The target is a DUF4254 domain-containing protein from Nocardia.

Target sequence: MNNTCPDPYPLPGKDLLLAACRGMPMLDPTHPMLDAAAELAKVHETREVTATCDGVKLALRRMELIRVIDEWIAQVAPPPFPAATLHTETVGQIVDRLAQLTNQTFIALAHAPADLYQDSWARLWDLASGYQDLIDELHNRTRRLPSTFLDLW

Starting binder sequence: MSFELKKKLILASLEQIEKLQKKYFNNPEFLKEIKELKELAKKAKNDEDLHKVRQKIYKLLDKMAKANPDFKKEKLRITFQLQFFD

Here is the predicted structure of the unmutated complex.
């Protein structure tokens, strides 16, 4: 075996990530980050209908899924160049926000006037576009990520 | 979004609809229509072909929701899933 991956990533793009957050089933063996994103979306959906006492369990699962994403990113992202710009959030934190906003946008589709739905959709698209820019810059080594929760302990 | 990814997501959605068909209806006519749509999606050669498949999927979902109102939330969810960012 050579020491390079013959099918190198890229990091999952916004289109696949949004599909995972919307609950689209995947045809091929699942990707760890996409699996975590799909489960985050389910966590956010469940929080909307769950009694308060179960909310702590969901919050802990949410935190664990963010950590899973960040650990995977740490394993696969190329090391940044010395002059790389520091980003404000981890990839796991951004995916969590995408999953949350995806659920809010579906709720708006189901229950809200069209203008509120359109506004929610636009915010979701803006966040997804920002995610895409981040993963492009991680791939190009021009962006670096802040310390994770585990790094701070 | 690339043509190939759109095609994969449409086929994945049809697999999901087939599972829901079994859960909510177990109706051979819906299953036949789903299988026909899978073949149409596999034969698609461009975005216009995929658009036509998506329109047929929406019509099928509407029929299913009319046959069983408990399916209305699933119709809406799948419709949301198939809104591609352009």
């Amino acid at each position: 075996m050579n020491n390079t991956c013959p099918d190198p990533y890229p990091l999952p793009g916004k289109d696949l990530l949004l599909a995972a957050c919307r609950g689209m089933p995947m045809l091929d063996p699942t990707h760890p980050m996409l699996d975590a994103a799909a489960e985050l979306a389910k966590v956010h959906e469940t929080r909307e209908v769950t009694a308060t006492c179960d909310g702590v369990k969901l919050a802990l699962r949410r935190m664990e899924l963010i950590r899973v994403i960040d650990e995977w990113i740490a394993q696969v992202a190329p090391p940044p160049f010395p002059a790389a710009t520091l980003h404000t959030e981890t990839v796991g934190q951004i995916v969590d926000r995408l999953a949350q906003l995806t659920n809010q946008t579906f709720i708006a589709l189901a229950h809200a006037p069209a203008d509120l739905y359109q506004d929610s959709w636009a915010r979701l698209w803006d966040l997804a576009s920002g995610y895409q820019d981040l993963i492009d810059e991680l791939h190009n080594r021009t962006r670096r990520l802040p310390s994770t929760f585990l790094d701070l302990w | 979004m690339s043509f190939e990814l759109k095609k994969k997501l449409i086929l994945a959605s049809l697999e999901q609809i087939e599972k829901l068909q079994k859960k909510y209806f177990n109706n051979p006519e819906f299953l036949k229509e789903i299988k026909e749509l899978k073949e149409l999606a596999k034969k698609a050669k461009n975005d216009e072909d995929l658009h036509k498949v998506r329109q047929k999927i929406y019509k099928l979902l509407d029929k299913m929701a009319k046959a069983n109102p408990d399916f209305k939330k699933e119709k809406l969810r799948i419709t949301f899933q198939l809104q591609f960012f352009d």

All complexes described here were modelled, and the binding outcomes are predictions drawn from those models, not measurements.

## Variant 1: K8Y

K8Y, in the binder's helix 1, was predicted to boost binding. The lysine had only grazed target L27. The tyrosine lay against target T4, C5, P6 and L27 and hydrogen-bonded to the backbone of L27 and D28, while binder L5 and E15 also gained contacts. A broad ring with a polar tip plausibly suited these loops, which offer both packing surface and backbone partners. This variant became the parent.

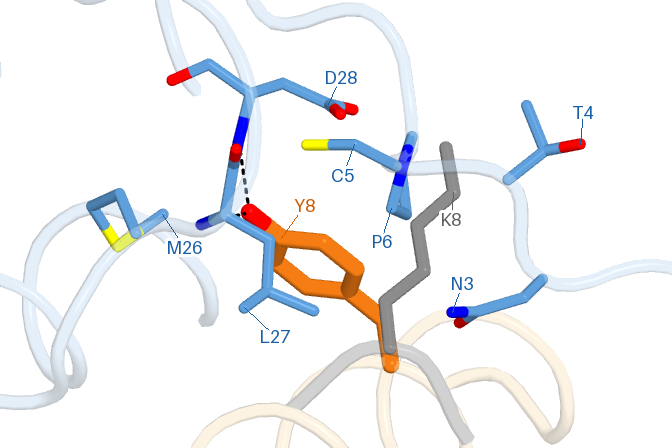
K8Y, with the old side chain in gray, the new one in orange, and target N3 to P6 and M26 to D28 in blue. Throughout, dashed lines are the polar contacts of just the one model drawn; the discussion ignores those that don't recur across predictions.

## Variant 2: A12G, Q16H, F84G

Combining A12G and Q16H in helix 1 with F84G in helix 4 gave a design superior to the parent by the score. G12 only skimmed target P25 and L27, where alanine had packed, and H16 took over the glutamine's contact with P25. F84 had lacked a steady partner, and G84 sat at the fringe of target R22, W121 and W125.

Binder M1 gained a backbone hydrogen bond to target D15 and binder L9 reached target M26, although binder Q83 and F85 lost packing against the target's tryptophans. Removing bulk may have let the binder settle differently, but no single mutation could be credited. All three were carried forward.

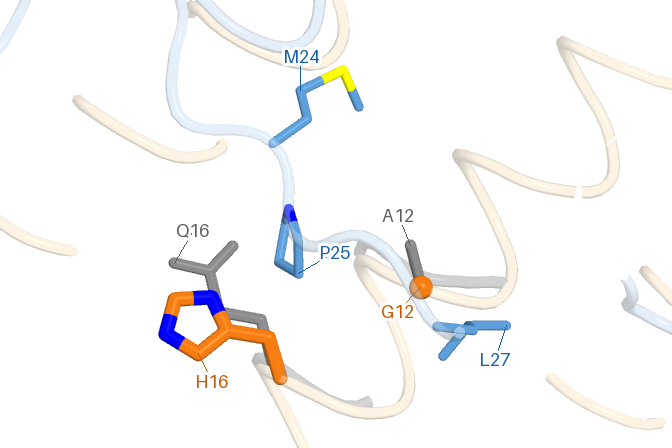
A12G and Q16H beside target M24, P25 and L27.

## Variant 3: K42E

Predicted binding was essentially unchanged by K42E in helix 2. The lysine had brushed target M1, and the glutamate brushed target N2. Such a marginal contact probably left little for a charge reversal to affect. The parent was kept.

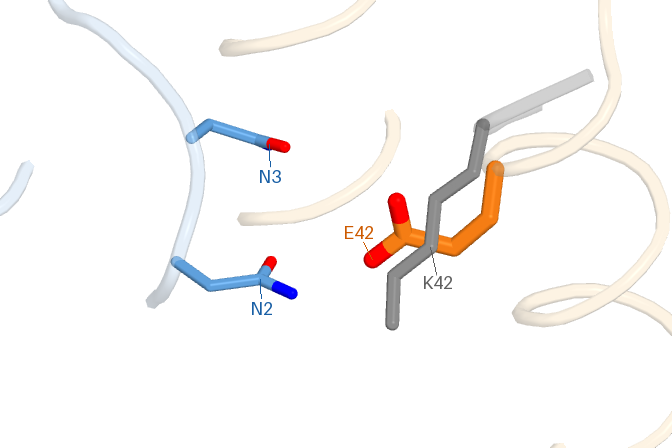
K42E near target N2 and N3.

## Variant 4: E4Y, R77F, L82V

E4Y in helix 1, with R77F and L82V in helix 4, was predicted to diminish binding sharply. Binder R77 had formed a salt bridge with target E45 while resting against F106. Phenylalanine still met target F106 and reached R22, but could not replace the charge pairing.

Binder positions 4 and 82 gave up only faint contacts, while L5 and Y8 lost some packing on the target's N-terminal loop. The broken salt bridge was a likely cause, though it was not tested alone. The mutations were dropped.

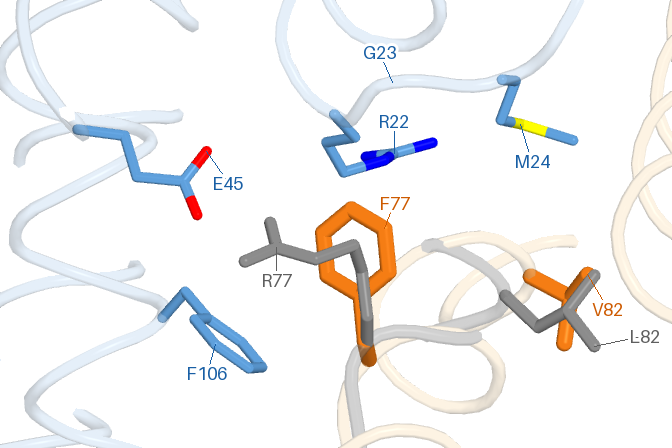
R77F and L82V with target R22, G23, M24, E45 and F106.

## Variant 5: K38I

With K38I in helix 2, the design was about level with the parent by the score. Neither side chain steadily engaged the target, which probably explained the indifference. The hydrogen bond from binder Q83 to target Y117 disappeared at no evident cost. The parent stayed in place.

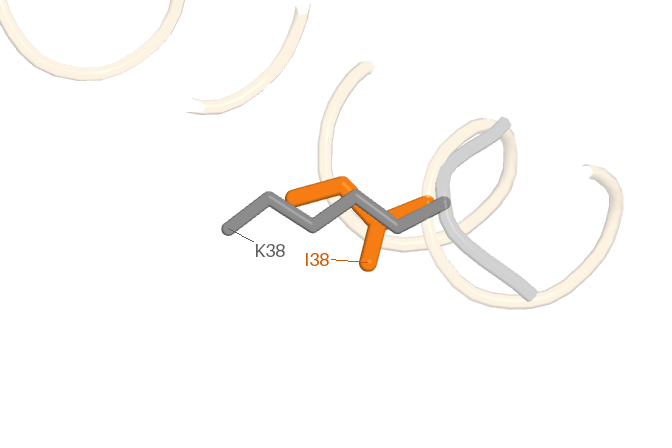
K38I, with no target residue close enough to be drawn.

## Variant 6: F80A, F85L

The helix 4 pair F80A and F85L was far inferior by the score. Binder F80 had nestled among target R22, T102, T105, F106, L109, Y117 and W121, whereas alanine scarcely reached F106. Binder L76 also lost its hold on target F106, L109 and A110.

Because L85 preserved the contact with target M24, the likelier cause was the removal of a large ring from a mostly hydrophobic pocket. Neither mutation was kept.

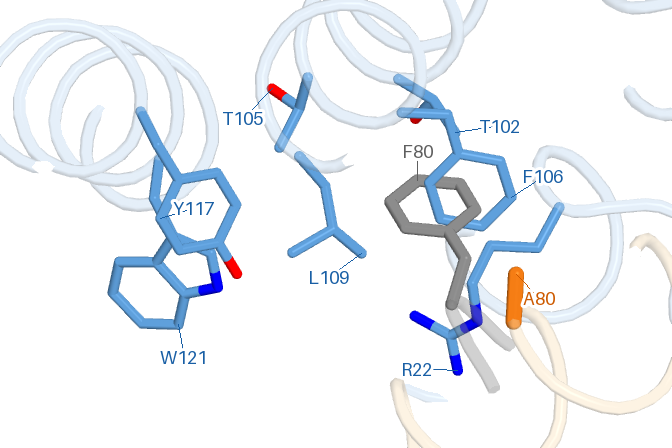
F80A among target R22, T102, T105, F106, L109, Y117 and W121.

## Variant 7: L11I

L11I in helix 1 made no appreciable difference to predicted binding. Leucine had lightly touched target N3 and L27, and isoleucine made no lasting contact. Those glancing interactions apparently contributed little, and the parent retained L11.

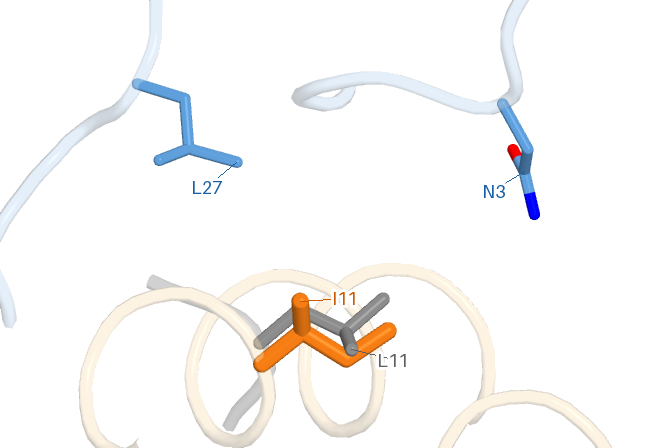
L11I near target N3 and L27.

## Variant 8: S13V, E18K, F85V

S13V and E18K in helix 1, together with F85V in helix 4, left the score about where it was. Binder position 13 stayed at the edge of the interface near target P25, and position 18 stayed out of contact. V85 rested on target M24 as phenylalanine had, suggesting that a smaller hydrophobic group sufficed. Binder M1, Y8 and L9 lost some interactions without a net penalty. The variant was not adopted.

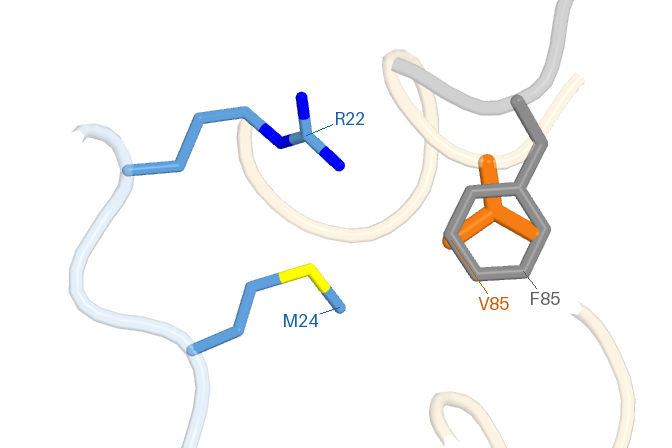
F85V beside target R22 and M24.

## Variant 9: Y8I, G84F, F85V

Together, Y8I, G84F and F85V were predicted to diminish binding greatly. Binder Y8 had spanned two target loops, but isoleucine held only L27 and had no hydroxyl to bond with the backbone. Binder L5 and L9 lost packing too.

In helix 4, F84 gained contacts with target L18, R22, W121, L124 and W125, while V85 loosened from target M24. Extensive new packing thus did not guarantee a better design, although the loss could not be assigned to one mutation. The parent was retained.

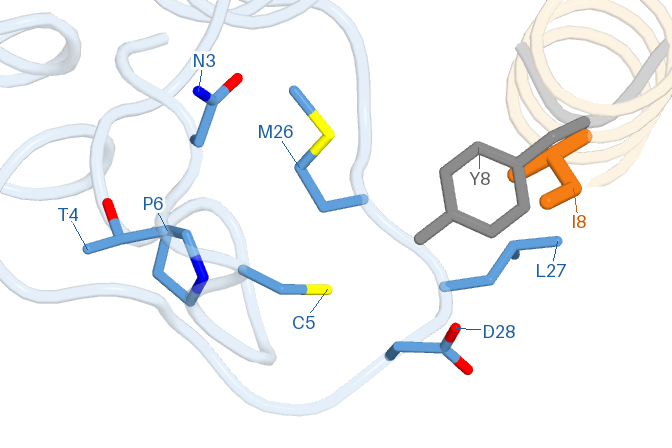
Y8I with target N3 to P6 and M26 to D28.

## Variant 10: F80H

On its own, F80H made the design far inferior to the parent by the score. Histidine still met target R22, T105, F106 and L109, but no longer T102, Y117 or W121. This single change isolated the importance of binder position 80. The smaller, more polar ring probably filled the pocket less well and was more costly to bury. F80 stayed.

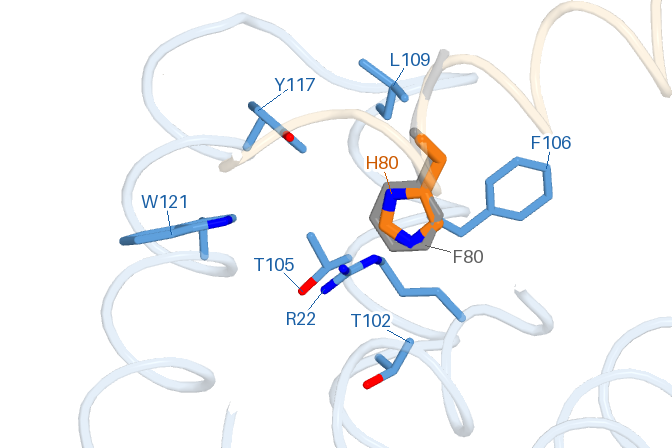
F80H among target R22, T102, T105, F106, L109, Y117 and W121.

## Variant 11: M1R, G84Y

M1R at the binder's N-terminus and G84Y in helix 4 were predicted to diminish binding substantially. Methionine had lain against target D15 and hydrogen-bonded to it through the backbone, and arginine did neither. Y84 made its own hydrogen bond to target D15 and contacted L18, R22, W121 and W125, but binder F80 lost touch with target Y117.

Either the detached terminus or a bulky residue disturbing helix 4 could have been responsible. Both mutations were discarded.

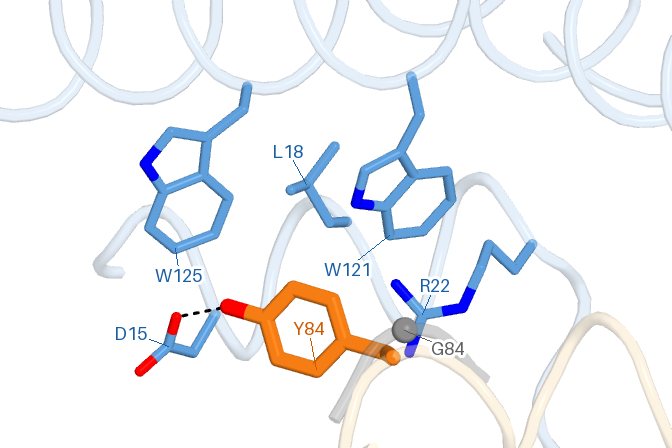
G84Y with target D15, L18, R22, W121 and W125.

## Variant 12: K7N, R77K, F80T

The variant carrying K7N, R77K and F80T was markedly inferior by the score. Position 7 in helix 1 had no steady target contact before or after. In helix 4, K77 kept the positive charge yet lost both the salt bridge to target E45 and the packing on F106. T80 retained only target F106, and binder L76 came away from its hydrophobic patch.

This resembled the F80A variant, suggesting an underfilled pocket again, possibly compounded by the loss of arginine. The parent was unchanged.

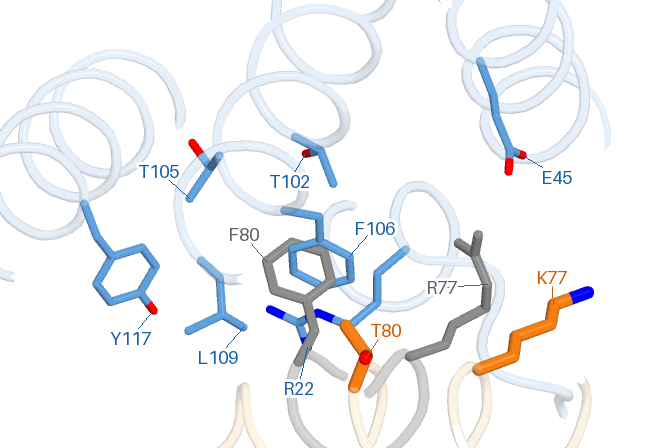
F80T and R77K with target R22, E45, T102, T105, F106, L109 and Y117.

## Variant 13: Q83H, F85V

Pairing Q83H with F85V in helix 4 was predicted to boost binding. Glutamine had hydrogen-bonded to target Y117, and histidine kept that bond while also packing against the tyrosine. V85 maintained the contact with target M24, though binder L9 lost target M26.

A ring able both to pack and to hydrogen-bond offered a plausible explanation, but Q83H was never tested alone. Both mutations entered the new parent.

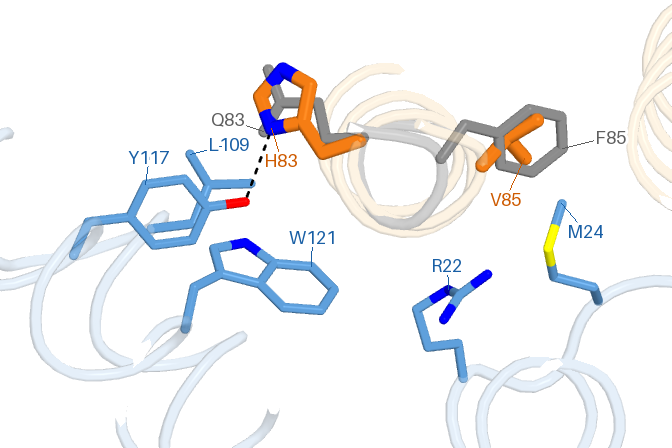
Q83H and F85V with target R22, M24, L109, Y117 and W121.

## Variant 14: H16Y, G84F

Against this parent, H16Y with G84F proved far inferior by the score. Y16 sat on target P25 as histidine had, and F84 only grazed target R22. Meanwhile, binder F80 lost target Y117 and binder V85 lost target M24.

Every variant that restored an aromatic residue at position 84 had fared badly, whether or not the ring found partners. That suggested bulk there interfered with the seating of helix 4, although other mutations were always present. The parent kept H16 and G84.

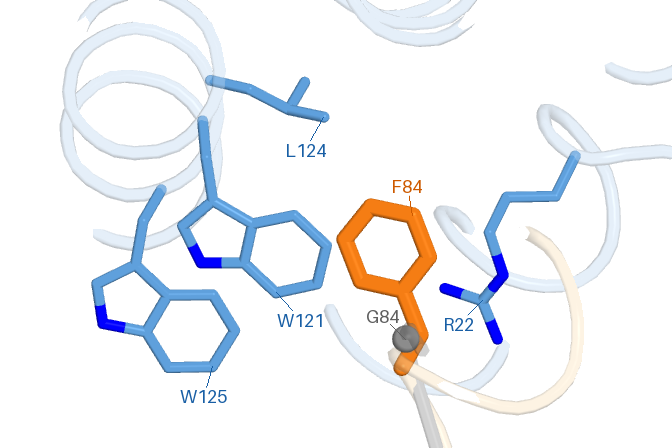
G84F near target R22, W121, L124 and W125.

## Variant 15: Y8K

The reversion Y8K left predicted binding about the same. Lysine gave up all of the tyrosine's packing on the target loops and its hydrogen bonds to the backbone of target L27 and D28. Binder L5 and L11 lost contacts as well.

The contacts did not explain this result. The tyrosine's earlier advantage may have depended on the surrounding sequence, which also cautioned against blaming Y8I alone for variant 9. Y8 remained in the parent.

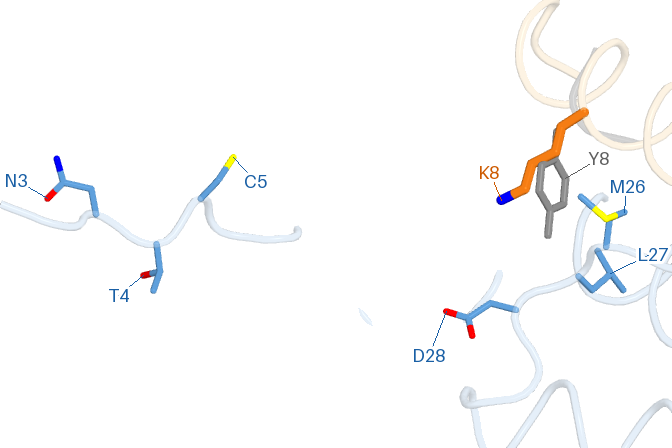
Y8K with target N3 to C5 and M26 to D28.

## Variant 16: M1H, G12I

M1H and G12I were together predicted to diminish binding. Binder H1 preserved the methionine's interactions with target D15 and added a hydrogen bond. I12 pressed against target M24 and L27, where glycine had only skirted the loop.

However, binder Y8, E15 and V85 lost their respective contacts with target M26, L27 and M24. The branched side chain may have crowded that loop, though its effect could not be separated from that of M1H. The variant was set aside.

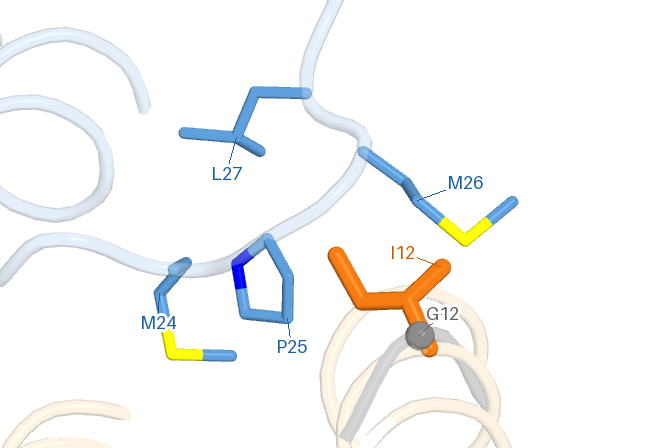
G12I beside target M24, P25, M26 and L27.

## Variant 17: Q81E

Q81E in helix 4 was inferior to the parent by the score. Glutamate kept the bond from its own backbone to target R22 and the contact with M24. It lost the glutamine's hydrogen bonds to the backbone of target R22 and G23, along with packing on R22, and some helix 1 contacts also lapsed.

A glutamine amide can donate hydrogen bonds to backbone carbonyls, whereas a charged glutamate cannot, which probably explained why a similar shape was not enough. Q81 was retained.

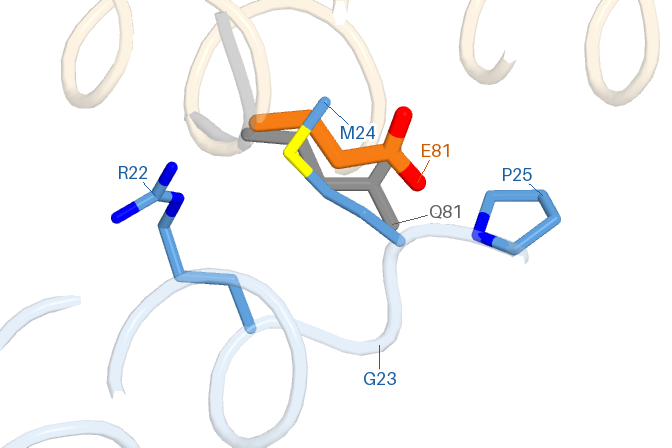
Q81E with target R22, G23, M24 and P25.

## The resulting design

The best design was variant 13, which carried K8Y, A12G, Q16H, Q83H, F84G and F85V. It was far superior to the starting binder by the score, and its interface was predicted with confidence.

Final binder sequence: MSFELKKYLILGSLEHIEKLQKKYFNNPEFLKEIKELKELAKKAKNDEDLHKVRQKIYKLLDKMAKANPDFKKEKLRITFQLHGVD

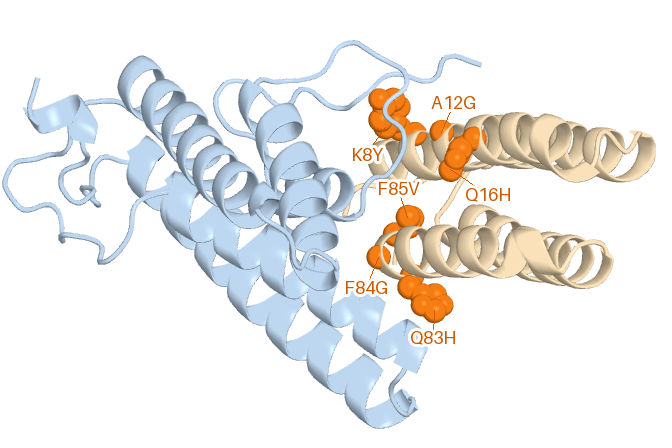
The whole final complex, with the target in pale blue, the binder in pale orange and the side chains that differ from the start as orange spheres.

## What the predictions favored

The predictions favored a binder anchored by helix 4, above all by a phenylalanine at position 80 in the pocket around target F106, L109 and W121. Around it, the best design placed hydrophobic L76 on the adjoining patch, R77 opposite target E45, and the amide of Q81 against the backbone of target R22 and G23. Histidine at 83, against target Y117, was favored together with a small hydrophobic residue at 85, against target M24.

At the binder's other end, M1 held target D15, while hydrophobic L5 and L9 covered target L16, A19 and M24. Glycine at 12 and histidine at 16 were favored as part of a set with glycine at 84. Tyrosine at 8 bridged two target loops and helped early, but was dispensable later.

The predictions argued most directly against a smaller or more polar residue at binder position 80 and an acidic one at 81. With less certainty, because the mutations came in groups, they also argued against replacing R77, adding bulk at 12 or placing an aromatic ring at 84.